The surface covered by our binder was a patch of helices and adjoining loop on an OmpA-like peptidoglycan-associated protein from Streptomyces, where charged side chains sat among small hydrophobic ones. All structures and binding outcomes here were computed, not measured.

Here is the target: MTHELQAEVLFSRDSARLGGSARSRIASIAREIEQRAATRVRVAGFTDDLGSSTHGDVLSKQRADAVRDVLASELRPTAITVESRGFGERHPVASNATEAGRMKNRRVEISFT

And the starting nanobody, numbered sequentially along its chain: EVQLVESGGGLVQPGGSLRLSCAASGFTIEDYAMSWVRQAPGKGLEWIGRIGMIGSLHYNPSLKSLVTISRDNSKNTLYLQMNSLRAEDTATYYCAKDARNRTTYGGLKPLDYWGQGTTVTVSS

This is the structural model for those sequences.
Amino acid sequence: MTHELQAEVLFSRDSARLGGSARSRIASIAREIEQRAATRVRVAGFTDDLGSSTHGDVLSKQRADAVRDVLASELRPTAITVESRGFGERHPVASNATEAGRMKNRRVEISFT
Amino acid sequence: EVQLVESGGGLVQPGGSLRLSCAASGFTIEDYAMSWVRQAPGKGLEWIGRIGMIGSLHYNPSLKSLVTISRDNSKNTLYLQMNSLRAEDTATYYCAKDARNRTTYGGLKPLDYWGQGTTVTVSS
């Protein structure tokens, strides 16, 4: 199962700070993880191709970590593995030539099994 | 400096109720999962329950009917309400802050800061 969350919904511009509504969306995903009895959760952060590659790598990791921390805090305290990783501008899902495509690429993906 | 100060313990009769408080300073409690843990005399640590950053509650199944965890973010304070107390609930009760940035979460393992505890004695 994979959820894709747009960065503009979750964070302020160039930030990894989560807003209140973003936390609630992450909490509803945590409830789904428990309902499906998943034991492995992966959080992946991505950017568009603007700015430096190094900045994208750092920001995407910070964003993934912020989402991971909320998920882990809301999950049943059992041996659930929750991992996070930043991919920077790698693995675009839309064209970086348009702002609409760049918005789709600026995302956090939450997958669980 | 991170500090956790538990209070509200004391002597209570069987069947009674008590509300414990945990005043936190040096960090904002809603930015972490927070737990209550207890240790009966001569026994090991027993995890009671946890409240998540957004308020999800998870309890030790053996204690679930006896306890309620809550918090007041404006006072930076965590609470443990205990009801229908029994002699076996005699223990020192601690609040604890969960660690962040861990790959595995569960029970006692993620707890990185603890208070000094408050003692509850259940006796006739």

The binder's CDR1 reached target R23, its CDR2 lay across the helix ending at target E74 and the loop beyond, and its CDR3 met target D69 and A72. This design began as the current lead, against which each step was compared.

## Step 1: M53S

After M53S, in CDR2, predicted affinity was far lower. The methionine had rested against target D69, V70 and S73, while its backbone hydrogen-bonded to S73 and E74. With serine, no reliable complex emerged, probably because so short a side chain could not cover that stretch of helix.

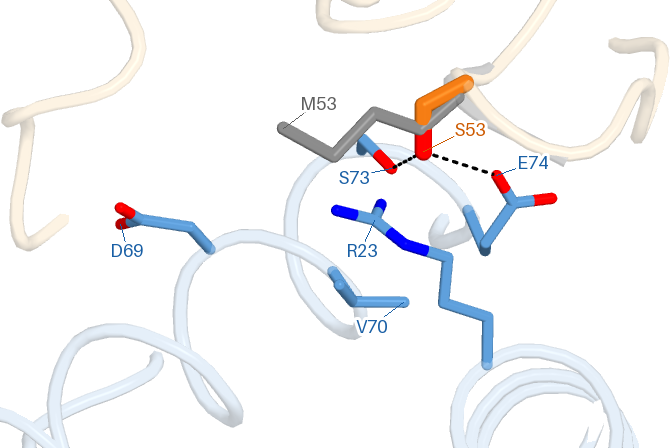
M53S beside target R23, D69, V70, S73 and E74, with the old side chain gray, the new one orange and target residues blue. The close-ups each come from a single predicted structure, whose polar contacts are dashed; the discussion ignores those that don't recur across predictions.

## Step 2: R102P and G106T

So here was the deal with R102P and G106T, both in CDR3: predicted binding was about the same. Binder R102 had only grazed the target, whereas the proline's backbone hydrogen-bonded to target R68. Position 106 stayed peripheral, and binder M53 lost its packing against target D69. Neither mutation was kept.

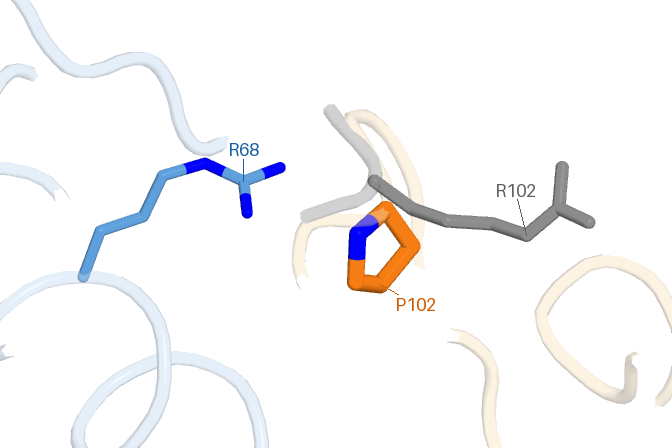
R102P next to target R68.

## Step 3: I54Y

The I54Y variant was modelled as a far weaker binder than the current lead. This CDR2 isoleucine had nestled among target R23, A27, V70 and E74, with a backbone hydrogen bond to E74. The variant could not be placed with confidence, suggesting that an aromatic ring was too bulky here.

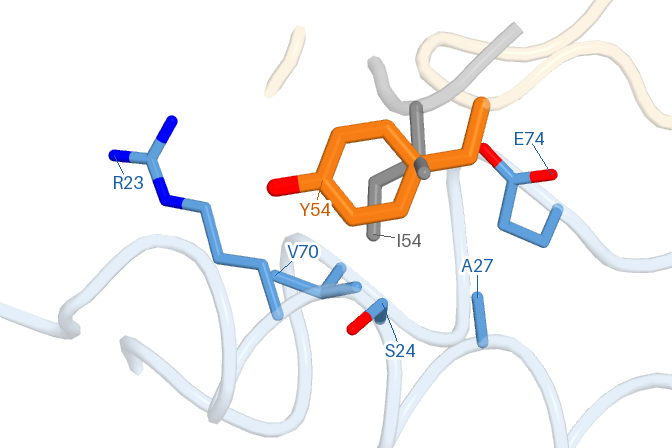
I54Y among target R23, A27, V70 and E74.

## Step 4: I54S

The status of I54S: predicted affinity diminished. The isoleucine's contacts gave way to an uncertain binding arrangement. Serine would hardly crowd the site, so perhaps its hydroxyl was poorly suited to the partly nonpolar surroundings.

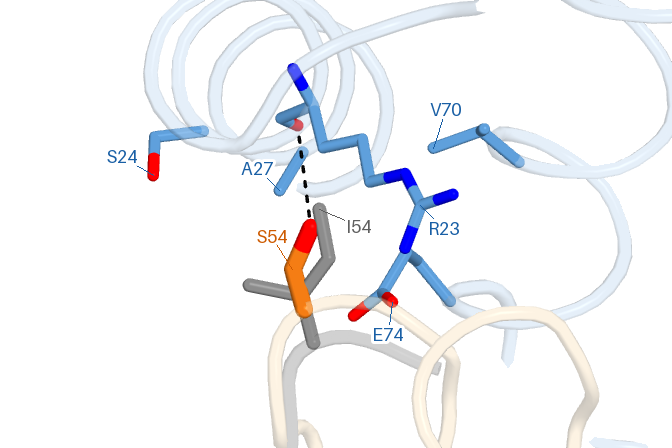
I54S with target R23, A27, V70 and E74.

## Step 5: S56N and H58E

Together, S56N and H58E in CDR2 were expected to leave the nanobody far less able to bind. The serine had hydrogen-bonded to target E74. The histidine had lain along target L75, R76 and P77, bonding to E34 and the R76 backbone. No dependable complex remained. A glutamate might be repelled by target E34, but the mutations came as a pair.

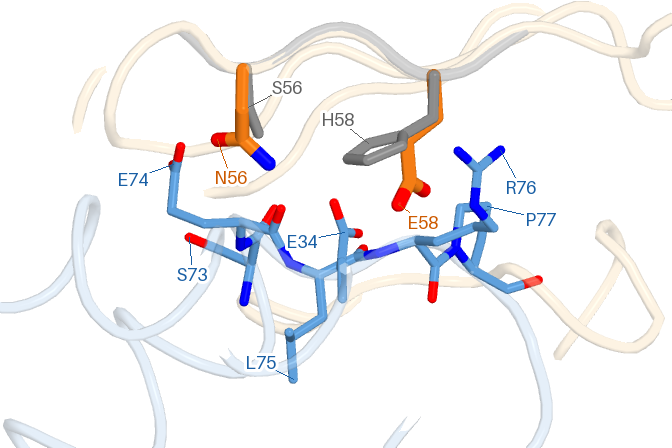
S56N and H58E laid onto the current lead's pose, near target E34, E74 and R76.

## Step 6: T103S and Y105R

After T103S and Y105R in CDR3, computed affinity was essentially unchanged. Position 103 made only glancing contact either way. The tyrosine had leaned on target A72, while the arginine merely brushed P77 and T78, so that packing seemed dispensable. The current lead stayed.

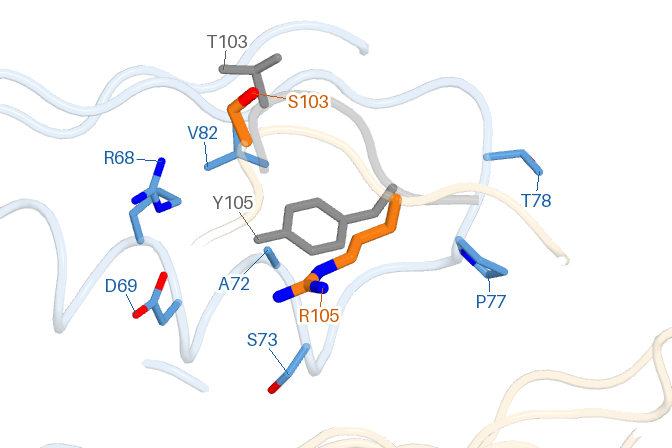
T103S and Y105R near target R68, A72, P77 and T78.

## Step 7: G52I and N101R

Here was the deal with G52I in CDR2 plus N101R in CDR3: the variant was predicted to bind far worse. The glycine had skimmed target S73 and E74, and the asparagine's backbone had bonded to target D69. Isoleucine may have crowded the helix, but with no trustworthy complex, neither mutation could be singled out.

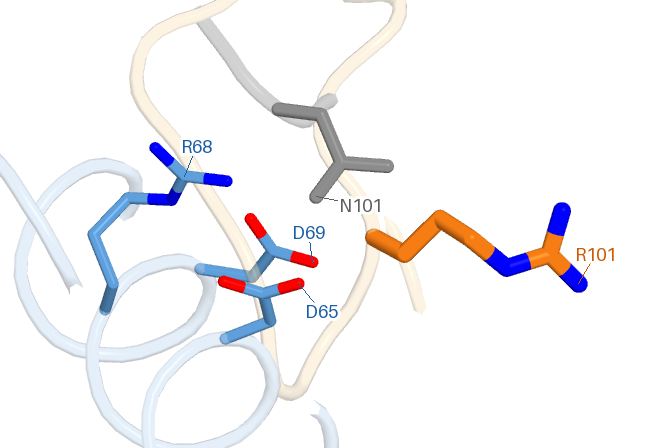
N101R overlaid on the current lead's pose, beside target D65, R68 and D69.

## Step 8: R50L

The R50L variant was a far weaker binder in the prediction. This CDR2 arginine had hydrogen-bonded to the backbone of target A72 and L75 and touched P77. Leucine's side chain cannot donate hydrogen bonds, which plausibly explained why the variant found no convincing position.

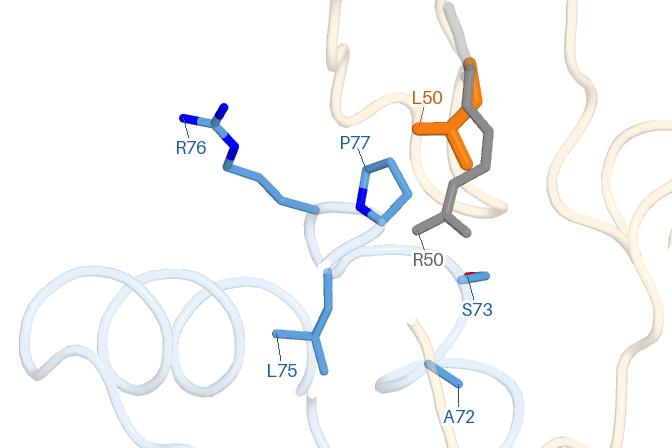
R50L facing target A72, L75 and P77.

## Step 9: S56N

The status of S56N alone: predicted affinity fell below that of the current lead. Asparagine preserved most of serine's interactions with target E74, but lost the hydrogen bond to that residue's backbone. The longer amide probably fitted less neatly. The drop was smaller than in step 5, suggesting that H58E had added harm there.

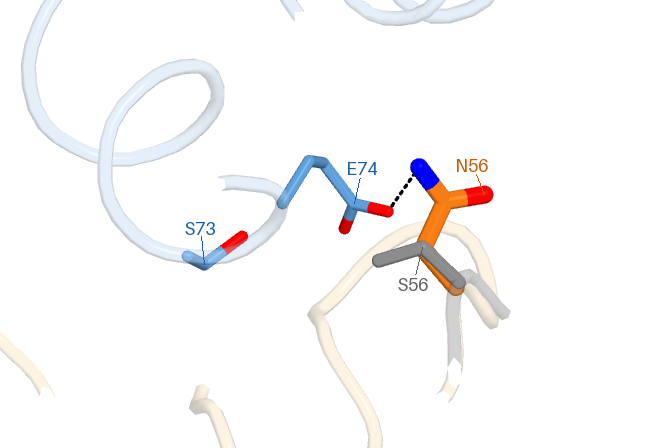
S56N beside target S73 and E74.

## Step 10: G52Y and S56R

G52Y and S56R were computed to leave the nanobody far less able to bind. Both put large side chains where small CDR2 residues had approached target E74, and the resulting placement was unreliable. Crowding seemed likely, though either mutation could have caused it.

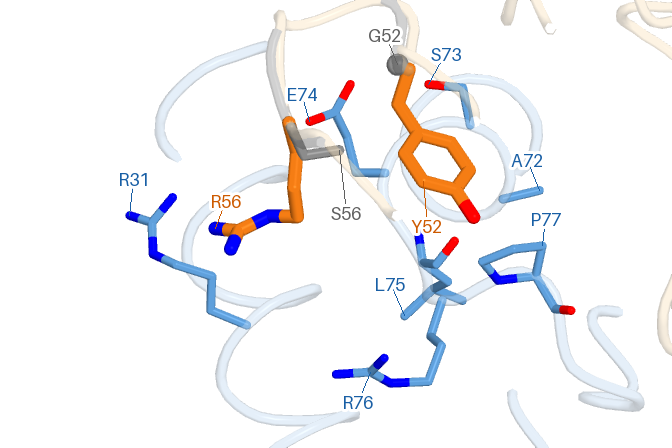
G52Y and S56R laid onto the current lead's pose, near target R31, S73 and E74.

## Step 11: S56F

After S56F, predicted affinity was lower. Phenylalanine had no hydroxyl to reproduce serine's side-chain bonding to target E74, and no clear binding arrangement emerged. This position appeared to prefer something small and polar.

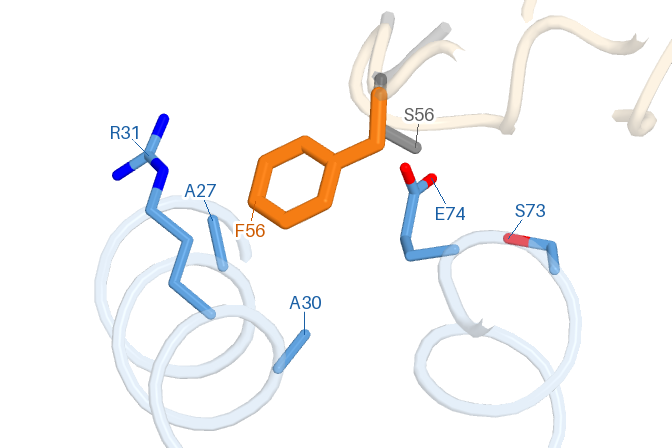
S56F near target A27, R31 and E74.

## Step 12: R50E and T103E

The deal with R50E and T103E was far worse predicted binding. The variant had no credible placement. Binder T103 had scarcely reached target I80 and V82, so I would suspect position 50, where glutamate could not replace arginine's bonds to the target backbone. That fitted step 8, although this pair did not isolate the cause.

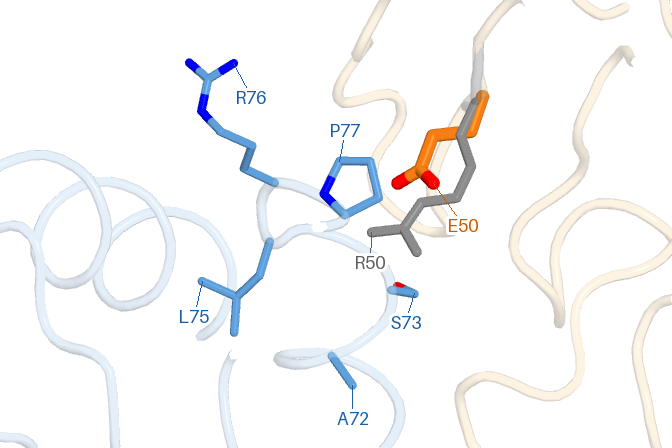
R50E overlaid on the current lead's pose, by target A72, L75 and P77.

## Step 13: H58F

The H58F variant was about level with the current lead in modelled binding. Phenylalanine lay against target E74, L75 and R76 without histidine's hydrogen bonds. Binder A33 also lost contact with target S73, and binder S56 its bond to the target E74 backbone. A ring against this loop may have been enough, but the mutation was not kept.

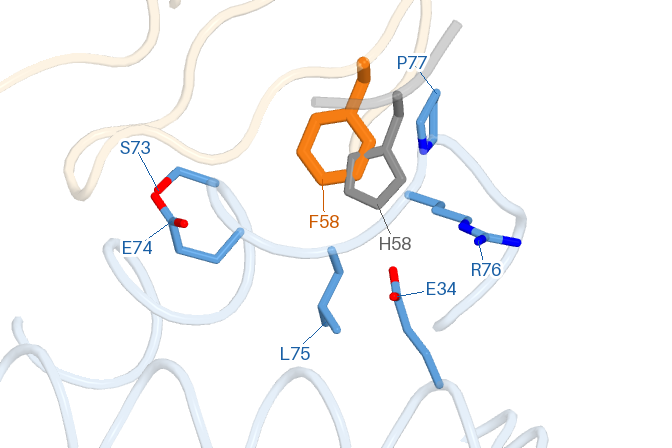
H58F alongside target E34, E74, L75, R76 and P77.

## Step 14: I54A

The status of I54A: predicted affinity improved greatly, and this became the current lead. Alanine gave up target A27 and V70 but kept the contacts with R23 and E74. Binder E30 gained a salt bridge to target R23, and the backbone of binder G55 bonded to target E74, while binder S56 lost its bond to the E74 backbone. Perhaps a methyl group let the loop settle more comfortably, without tyrosine's bulk or serine's polarity.

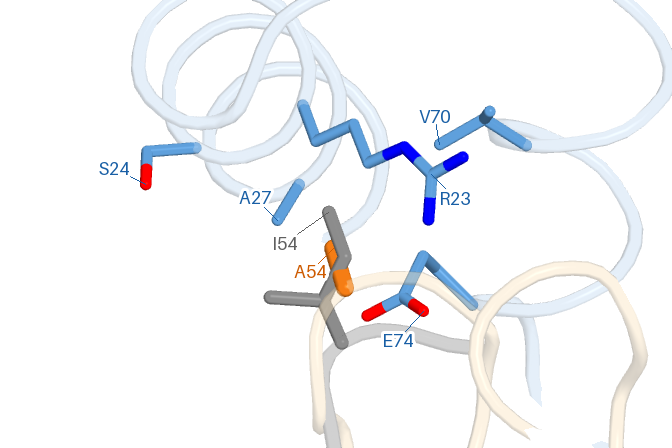
I54A among target R23, A27, V70 and E74.

## Step 15: P110G

P110G in CDR3 was expected to leave the nanobody better able to bind, and it was carried forward. Neither residue had lasting contact with the target, so the effect was presumably indirect, perhaps through a more flexible loop. The backbone of binder R102 now bonded to target D69, binder T103 met target R68, and binder H58 met target E74. The binder's recently gained E30 salt bridge and G55 hydrogen bond disappeared.

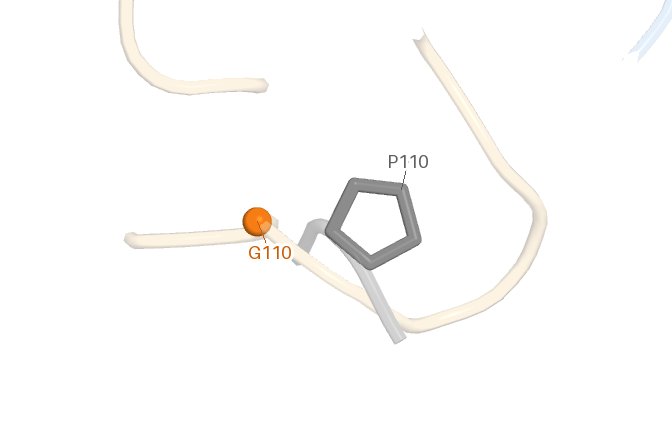
P110G, with no target residue close enough to draw.

## Step 16: E30Y and T104R

After E30Y in CDR1 and T104R in CDR3, predicted affinity was higher, and both joined the current lead. Tyrosine kept position 30's backbone hydrogen bond to target R23 and added packing against it, as aromatic rings often do with arginine. Position 104 shifted from target T81 to A79, and the backbone of binder M53 gained a bond to target R23. Neither mutation could take the credit alone.

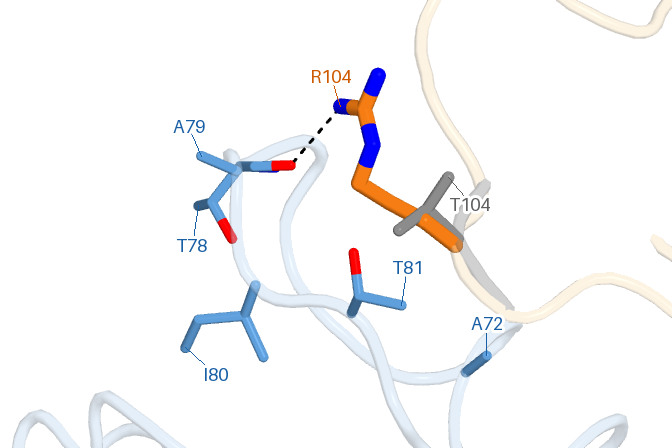
T104R near target T78, A79, I80 and T81.

## Step 17: M53S and A54K

So here was the deal with M53S and A54K: predicted binding was far worse, and both were dropped. The methionine had covered target D69, V70 and S73, and the alanine had sat against R23 and E74. The variant could not be reliably positioned. M53S had already been costly alone, and lysine may have added crowding or repulsion near target R23.

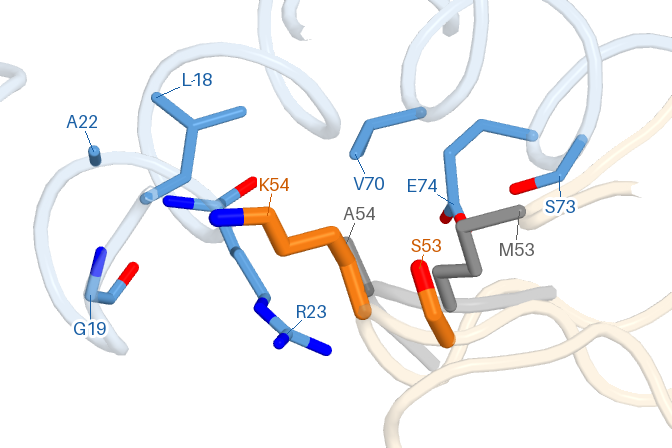
M53S and A54K laid onto the current lead's pose, near target R23, V70, S73 and E74.

## The overall best design

The best design carried E30Y, I54A, T104R and P110G. Its interface was modelled with confidence, and it was predicted to bind far better than the start.

Its sequence was: EVQLVESGGGLVQPGGSLRLSCAASGFTIYDYAMSWVRQAPGKGLEWIGRIGMAGSLHYNPSLKSLVTISRDNSKNTLYLQMNSLRAEDTATYYCAKDARNRTRYGGLKGLDYWGQGTTVTVSS

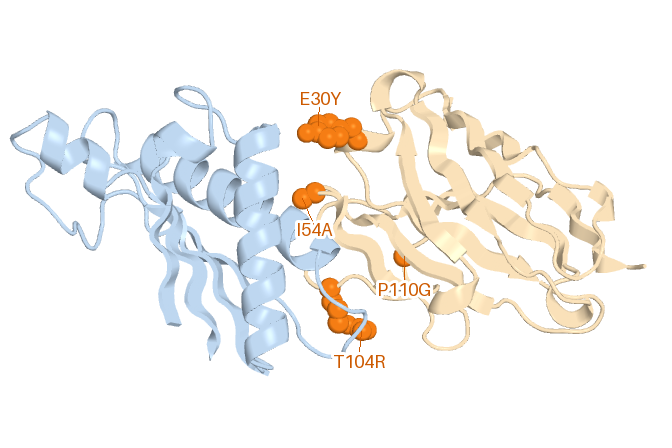
The whole final complex, with the target pale blue, the binder pale orange and the side chains of E30Y, I54A, T104R and P110G as orange spheres.

So what did this target want? The predictions favored a CDR2 fitted closely around target S73, E74 and the following loop. On the binder, that meant arginine at 50 to bond with the target backbone, a long hydrophobic methionine at 53, a small nonpolar alanine at 54 and a small polar serine at 56. At 58, either a histidine or a phenylalanine ring served.

Around that core, binder Y30 and D31 held target R23, binder R100 paired with target D69, and the binder's framework W47 rested on target P77. The predictions tolerated several mutations between binder positions 102 and 106, and favored glycine at 110 and the pairing of Y30 with R104.

They argued against removing the binder's R50, shortening M53 to serine, putting bulk or polarity at 54, or enlarging S56. Large residues at 52 and a negative charge at 58 also looked worth avoiding, though that evidence came only from paired mutations.